Biochemist: The target is a gp436 family protein from Bilophila: MAGVTVYATPDQLVALFGEDEMLTLAAGADGELDEARITAAIEWASSEADSYLSARYPTPISPVPPILTNVVGDIARYRLTGHNTLENEVILRRYEKAIEWLLRIAKGLADLPGQDAGGESGDGTDGVGITPGARDWT

The starting minibinder is: NLKKEIEKLKKIIKELIKLIKVKIEILIFFIKQGNPKMAKQIKREVKEAKRLLKKTIKKLEKIIKESQ

The predicted pose of the binder on its target:
């Protein structure tokens, strides 16, 4: 239950941020990506996400919605920068937005897309068809 | 150039101040939730963000001094 594997993979971070940025953040001694370091950052970020998400959802989250992968990616990227490569305000801004989003989920001010809290299958929480205006105005 | 670097550091300082404020809100949330593990982790992260802010401010001051 706790100890979800991860919400992102090293390959997904490369796809999100590009190989050049990932090498800048996490190159090993041979100039190749340090997968162990990247994996540790992803594990840290996924564990942090679970600390917020477990307030409302069973963890691990499955299936993993793409926004959660993106959020974990932003957190892991920030983790990889450490305190001695603070040269990119975009990384800071994306990290701030990611943890802010997780906080809103934990507070009930936003919902995790495509996930049913407590095992409900799309009943009254997000577009139930009990009244036309409550479900969807399209 | 030094003018671009000064502007960049000012943006980073602004973002760090925002980050610290958000992390303090998160700290309060986890304290109220009764989650001491996360509260301790967030407290460490606030300390780290404050240290980064101080380091960045010192870097900006150095560059401004050198531009004189």
């Amino acid at each position: 239950m706790a100890g979800v594997t991860v919400y992102a993979t090293p390959d997904q971070l490369v796809a999100l941020f590009g190989e050049d940025e990932m090498l800048t953040l996490a190159a090993g001694a041979d100039g190749e990506l340090d997968e162990a370091r990247i994996t540790a950052a992803i594990e840290w970020a996924s564990s942090e996400a679970d600390s917020y998400l477990s307030a409302r959802y069973p963890t691990p989250i499955s299936p993993v919605p793409p926004i959660l992968t993106n959020v974990v990616g932003d957190i892991a990227r920030y983790r990889l920068t450490g305190h001695n490569t603070l040269e990119n305000e975009v990384i800071l801004r994306r990290y701030e937005k990611a943890i802010e989003w997780l906080l809103r989920i934990a507070k009930g001010l936003a919902d995790l897309p495509g996930q049913d809290a407590g095992g409900e299958s799309g009943d009254g929480t997000d577009g139930v068809g009990i009244t036309p205006g409550a479900r969807d105005w399209t | 150039n030094l003018k671009k670097e000064i502007e960049k550091l000012k943006k980073i300082i602004k973002e760090l101040i925002k980050l610290i404020k958000v992390k303090i809100e998160i700290l309060i949330f986890f304290i109220k939730q009764g989650n001491p593990k996360m509260a301790k982790q967030i407290k460490r992260e606030v300390k780290e963000a404050k240290r980064l802010l101080k380091k960045t401010i010192k870097k900006l001051e150095k560059i401004i001094k050198e531009s004189q």

Structural biologist: All structures and binding effects here are computed predictions, not measurements.

Biochemist: What does p.Glu15Phe/p.Glu48Asp/p.Arg51Ile do to the binder?

Structural biologist: It gives a predicted loss. In the binder's first helix, Glu15 forms a salt bridge with target Arg93; phenylalanine lies against target Glu89, Leu92 and Arg93 but cannot pair charges. In the second helix, Asp48 only grazes target His83 and Ile51 makes no lasting contact. No single edit can be blamed.

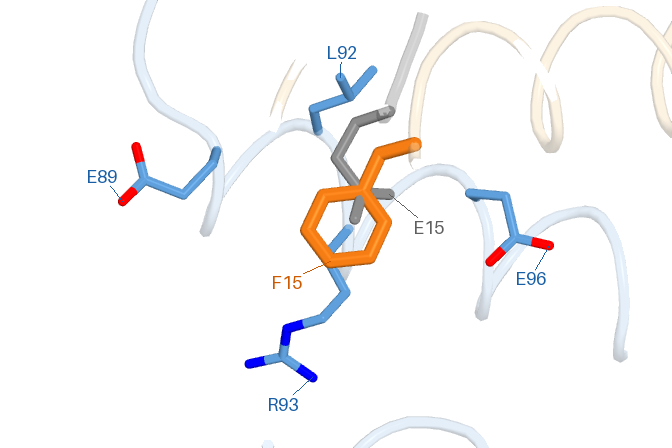
Binder p.Glu15Phe with target Glu89, Leu92, Arg93 and Glu96; close-ups show the old side chain gray, the new orange and target residues blue. Throughout, dashed lines are the polar contacts of just the one model drawn; some don't hold up in repeat predictions, and the text doesn't count them.

Biochemist: And p.Glu15Lys/p.Phe29Met/p.Phe30Met?

Structural biologist: That is expected to be a much weaker binder than the start, and it has no reliable placement. Binder Phe29 originally covers target Leu103, Ala106 and Lys107, while Phe30 meets target Ser51 and Tyr52. Flexible methionines may replace those rings poorly, and Lys15 could repel target Arg93.

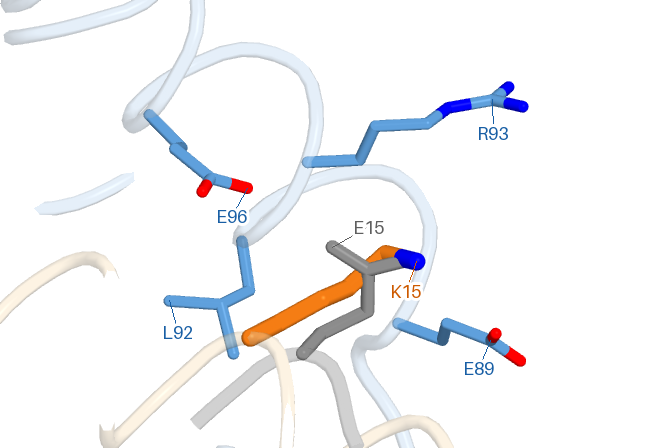
Binder p.Glu15Lys with target Glu89, Leu92, Arg93 and Glu96.

Biochemist: What about p.Gln41Phe?

Structural biologist: It is predicted to be harmless, with no gain, so it is not kept. This second-helix glutamine skims target Trp44 and Glu48, and the ring merely skims target Arg79 instead, suggesting a peripheral position.

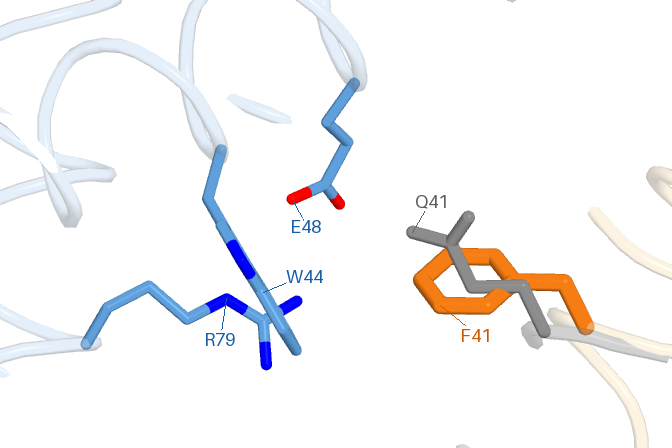
Binder p.Gln41Phe with target Trp44, Glu48 and Arg79.

Biochemist: How does p.Glu48Gln fare?

Structural biologist: It is computed to be neutral. Binder Glu48 has no steady partner, whereas glutamine rests on target His83 and hydrogen-bonds to it. The added bond brings no evident benefit, and the start remains the current lead.

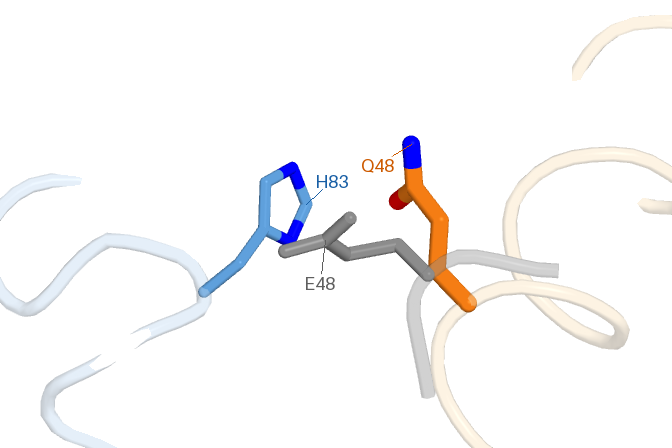
Binder p.Glu48Gln with target His83.

Biochemist: And p.Glu15Ala?

Structural biologist: This is a predicted gain and becomes the current lead. Alanine still touches target Leu92, giving up the salt bridge to target Arg93 but also removing a negative charge near target Glu96. Less repulsion or less bulk may outweigh the lost bridge.

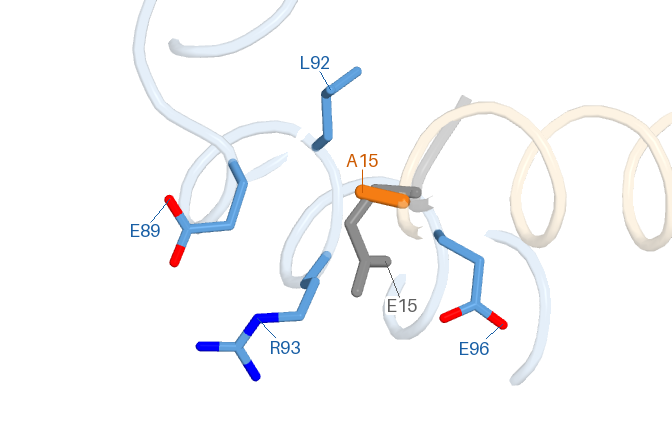
Binder p.Glu15Ala with target Glu89, Leu92, Arg93 and Glu96.

Biochemist: What happens on adding p.Leu16Arg/p.Ile26Tyr/p.Arg51Lys?

Structural biologist: A large loss is predicted, with no dependable bound arrangement. In the current lead, binder Leu16 meets target Leu92, and Ile26 sits among target Tyr52, Ile99 and Leu103. A charge at the first site or a large ring at the second could disrupt hydrophobic packing. Binder Arg51 has no steady contact to lose.

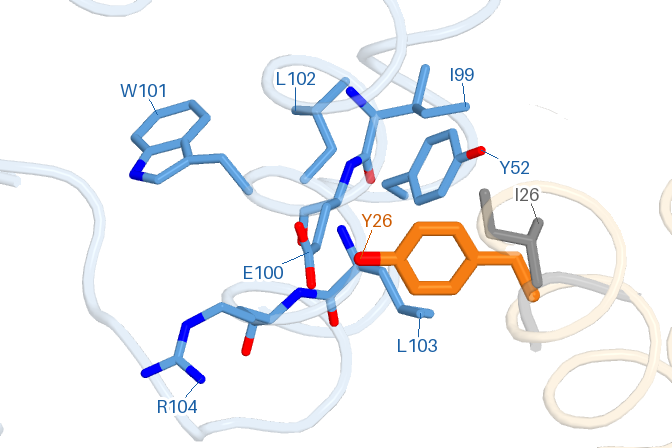
Binder p.Ile26Tyr, overlaid on the earlier pose, with target Tyr52, Ile99, Leu103 and neighbors.

Biochemist: What about p.Phe30Tyr alone?

Structural biologist: It is computed to be strongly unfavorable. Tyrosine still meets target Ser51 and Tyr52, even hydrogen-bonding to the serine, but binder Phe29 loses target Lys107 and binder Met38 loses target Ser51. Accommodating one hydroxyl seems to disturb the neighboring packing.

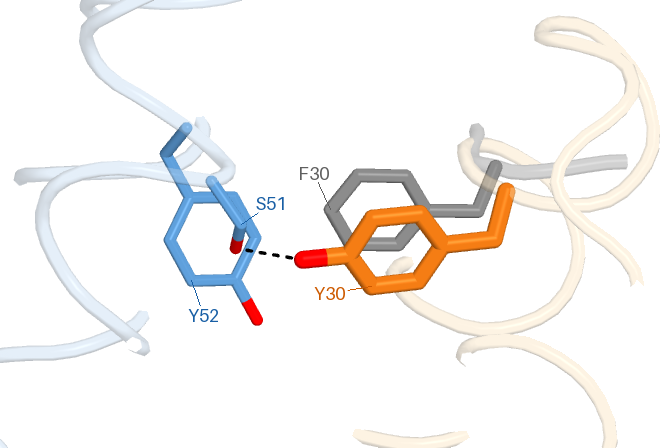
Binder p.Phe30Tyr with target Ser51 and Tyr52.

Biochemist: And p.Ile12Asn/p.Glu45Leu/p.Glu48Ser?

Structural biologist: The set is predicted to be very harmful, leaving the binder's position uncertain. In the current lead, Ile12 lies against target Glu87 and Glu89, and binder Glu48 now touches target His83. Losing that packing may cost more than is gained by removing binder Glu45's charge near target Glu48.

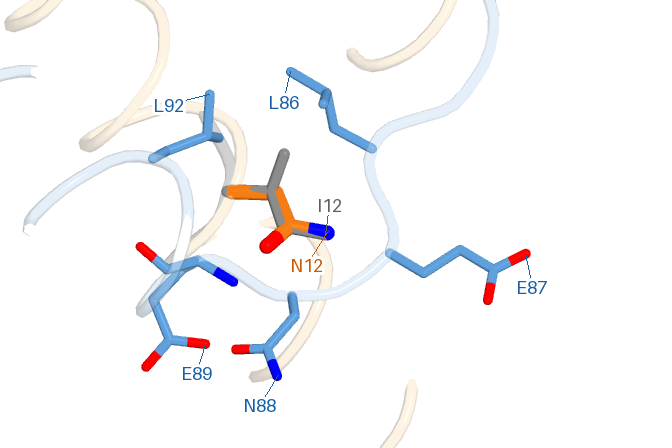
Binder p.Ile12Asn, overlaid on the earlier pose, with target Leu86, Glu87, Asn88, Glu89 and Leu92.

Biochemist: How about p.Leu19Phe/p.Glu25Asp/p.Ile42Asp?

Structural biologist: This design is expected to be a far weaker binder. Binder Leu19 touches target Tyr95 and Glu96, but phenylalanine retains only the tyrosine. Binder residue 25 brushes target Leu103 either way, and residue 42 has no steady partner. Aspartate is a poor helix former, so the damage could also lie within the binder.

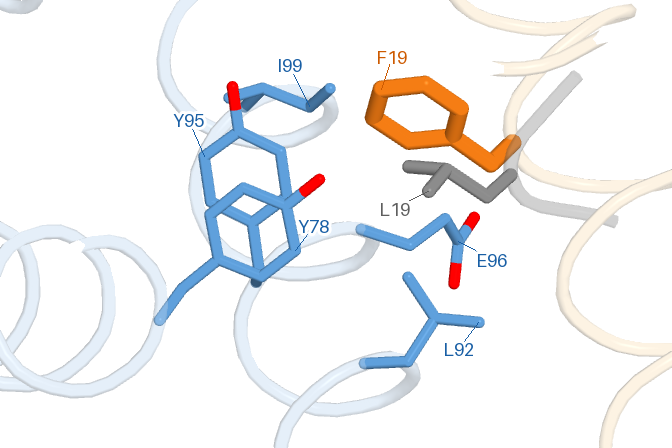
Binder p.Leu19Phe with target Tyr78, Leu92, Tyr95, Glu96 and Ile99.

Biochemist: And p.Lys11Glu/p.Lys23Phe/p.Phe30Leu?

Structural biologist: The predicted loss is large. Binder Glu11 puts a like charge beside target Glu89. Phe23 keeps lysine's contacts with target Tyr95 and Ile99 but lacks its hydrogen bond to the tyrosine. Leu30 loses target Tyr52 and hardly reaches target Ser51. Any of these could contribute.

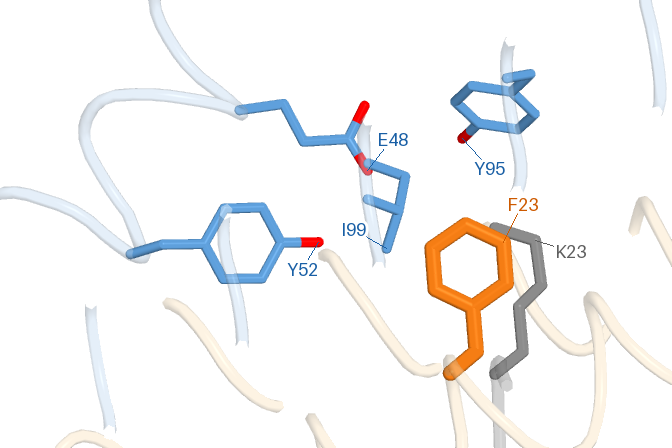
Binder p.Lys23Phe with target Glu48, Tyr52, Tyr95 and Ile99.

Biochemist: What comes of p.Phe30Lys/p.Ile42Glu/p.Glu48Asn?

Structural biologist: Together they are computed to be highly unfavorable. Binder Lys30 keeps target Tyr52 but loses Ser51, binder Glu42 brings negative charge near target Glu48, and binder Asn48 lets go of target His83. The causes are mixed, though the result again fits a preference for Phe30.

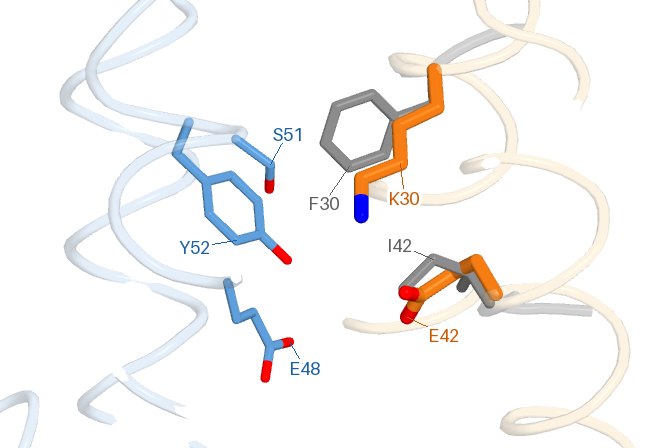
Binder p.Phe30Lys/p.Ile42Glu with target Glu48, Ser51 and Tyr52.

Biochemist: And p.Lys23Ala/p.Ile26Met/p.Phe29Trp?

Structural biologist: They are predicted to be very harmful. Binder Ala23 no longer reaches target Tyr95 or Ile99. Met26 keeps isoleucine's partners, and Trp29 adds target Ala55 to phenylalanine's. Touching the same residues need not mean fitting as well, but the contacts do not single out a cause.

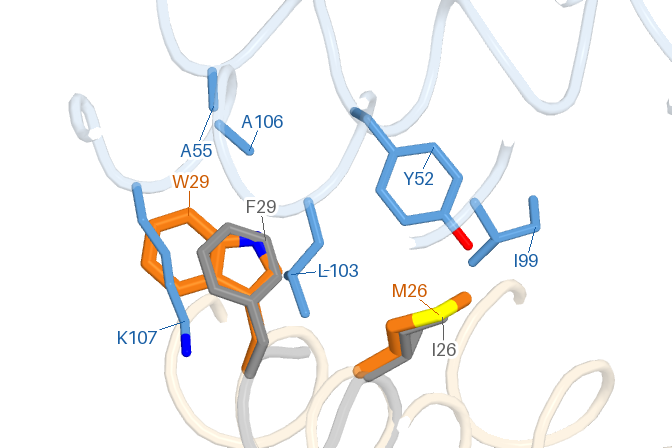
Binder p.Ile26Met/p.Phe29Trp with target Tyr52, Ala55, Ile99, Leu103, Ala106 and Lys107.

Biochemist: What about p.Lys23Glu/p.Ile26Val/p.Glu48Gln?

Structural biologist: This is expected to be a stronger binder, and all three edits join Ala15 in the current lead. Binder Glu23 loses the hydrogen bond and only grazes target Tyr95 and Ile99. Val26 keeps target Tyr52 and Leu103 but drops Ile99, while Gln48 stays on target His83. Binder Glu45 is no longer close to target Glu48, which may ease repulsion; otherwise the contacts explain little.

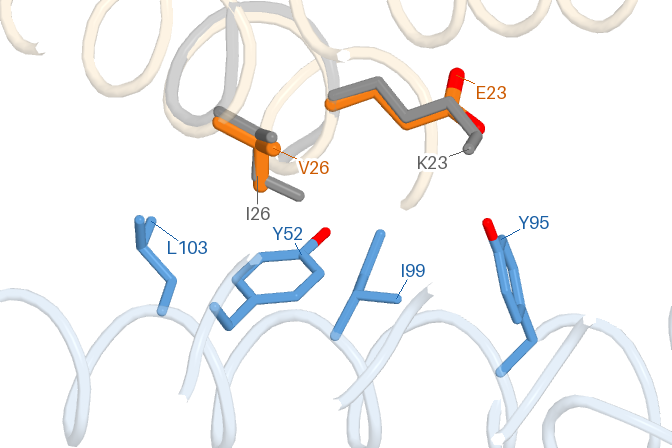
Binder p.Lys23Glu/p.Ile26Val with target Tyr52, Tyr95, Ile99 and Leu103.

Biochemist: And p.Lys8Asn/p.Leu16Tyr/p.Gln41Phe?

Structural biologist: Predicted binding is about unchanged, so the current lead stays. Binder Asn8 gives up lysine's salt bridge to target Glu87, Tyr16 meets target Leu92 as leucine does, and Phe41 settles against target Trp44. These effects may be small or may cancel.

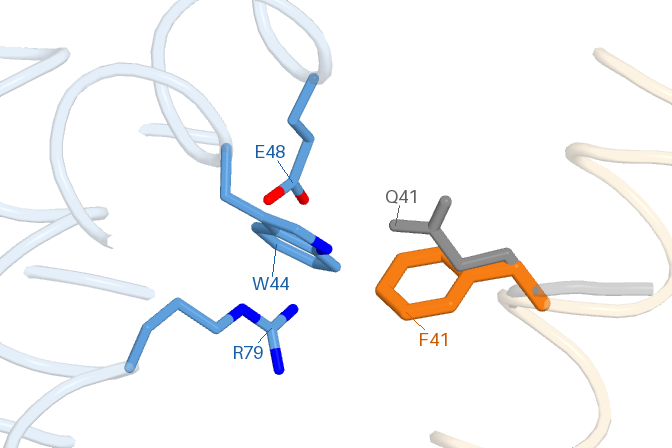
Binder p.Gln41Phe with target Trp44, Glu48 and Arg79.

Biochemist: How does p.Ala15Leu/p.Leu16Phe/p.Phe29Thr compare?

Structural biologist: It brings a large predicted loss. Binder Leu15 trades target Glu89 for Arg93, and Phe16 adds target Leu86. Thr29, however, loses target Ala106 and Lys107 and scarcely reaches Leu103. Removing that ring is a plausible cause, although bulk at binder positions 15 and 16 could matter too.

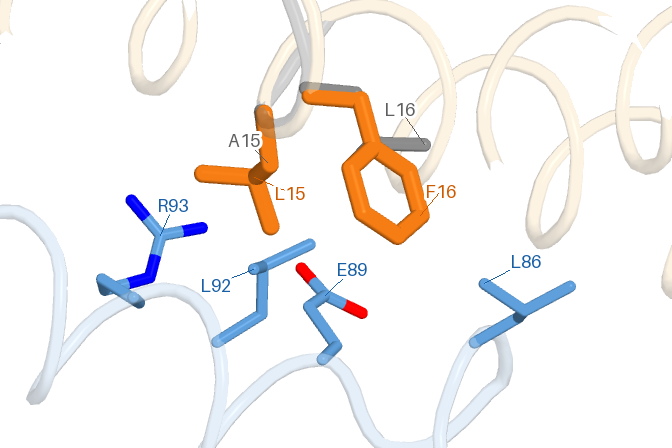
Binder p.Ala15Leu/p.Leu16Phe, with the old binder overlaid on the new pose, beside target Leu86, Glu89, Leu92 and Arg93.

Biochemist: And p.Leu16Tyr/p.Val26Ile/p.Gln41Phe?

Structural biologist: The combination is computed to be neutral and is not kept. Binder Tyr16 stays on target Leu92, Ile26 regains target Ile99, and Phe41 lies against target Trp44 and Glu48. Meanwhile binder Phe30 loses target Ser51 and binder Leu52 loses target Leu86, perhaps offsetting the additions.

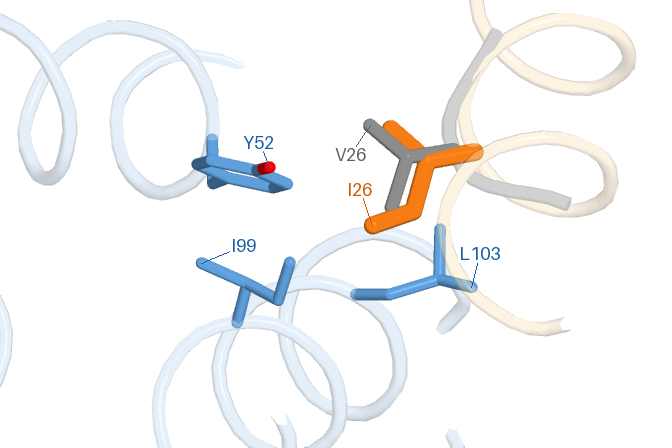
Binder p.Val26Ile with target Tyr52, Ile99 and Leu103.

Biochemist: What does p.Lys11Gly do?

Structural biologist: It is predicted to be harmless, leaving the current lead in place. Binder Lys11 rests on target Glu89 and glycine nearly abandons it, so that contact appears dispensable.

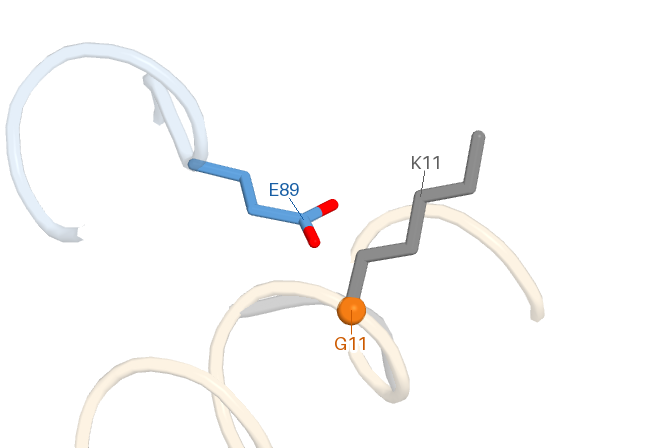
Binder p.Lys11Gly with target Glu89.

Biochemist: And p.Leu19Asn?

Structural biologist: A much weaker binder is expected, with no convincing placement on the target. In the current lead, Leu19 nestles against target Tyr78, Tyr95 and Glu96. Asparagine is similar in size but polar, suggesting that this site needs a hydrophobic side chain.

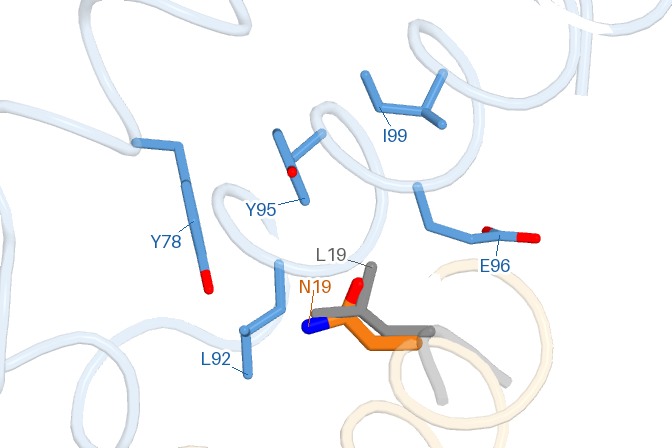
Binder p.Leu19Asn with target Tyr78, Leu92, Tyr95, Glu96 and Ile99.

Biochemist: Which design is best overall?

Structural biologist: The one carrying p.Glu15Ala/p.Lys23Glu/p.Ile26Val/p.Glu48Gln, a large predicted gain over the start with a confidently modelled interface. Its sequence is: NLKKEIEKLKKIIKALIKLIKVEIEVLIFFIKQGNPKMAKQIKREVKQAKRLLKKTIKKLEKIIKESQ

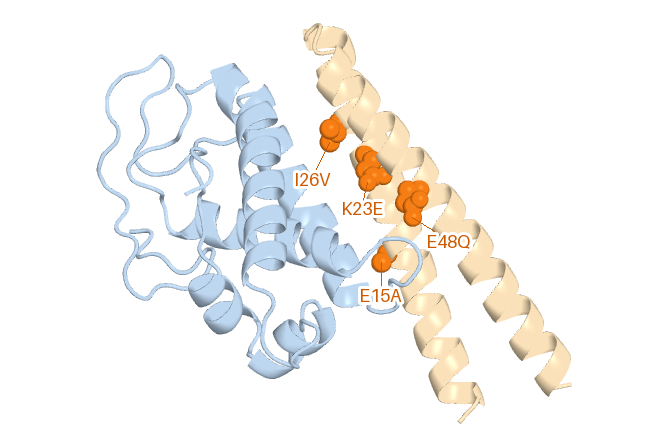
The final complex, with the target pale blue, the binder pale orange and side chains that differ from the start as orange spheres.

Biochemist: What does this target want from a binder?

Structural biologist: The predictions favor a mostly hydrophobic face on the binder's first helix: Leu19 against target Tyr78 and Tyr95, valine or isoleucine at 26 against target Tyr52 and Leu103, Phe29 over target Leu103, Ala106 and Lys107, and Phe30 on target Ser51 and Tyr52. They also favor small, uncharged Ala15 beside target Leu92. Single edits support the choices at 15, 19 and 30; those at 26 and 29 rest on combinations.

In the best design's second helix, Glu45 pairs with target Arg79, Gln48 and Leu52 meet target His83, and Lys59 pairs with target Glu87, though their separate value is unclear. Binder positions 11 and 41 look tolerant of some change. The predictions argue against a polar residue at 19 or even an added hydroxyl at 30 and, less certainly, against bulk at 15 or 26, replacing Phe29, and new acidic side chains beside target Glu48 or Glu89.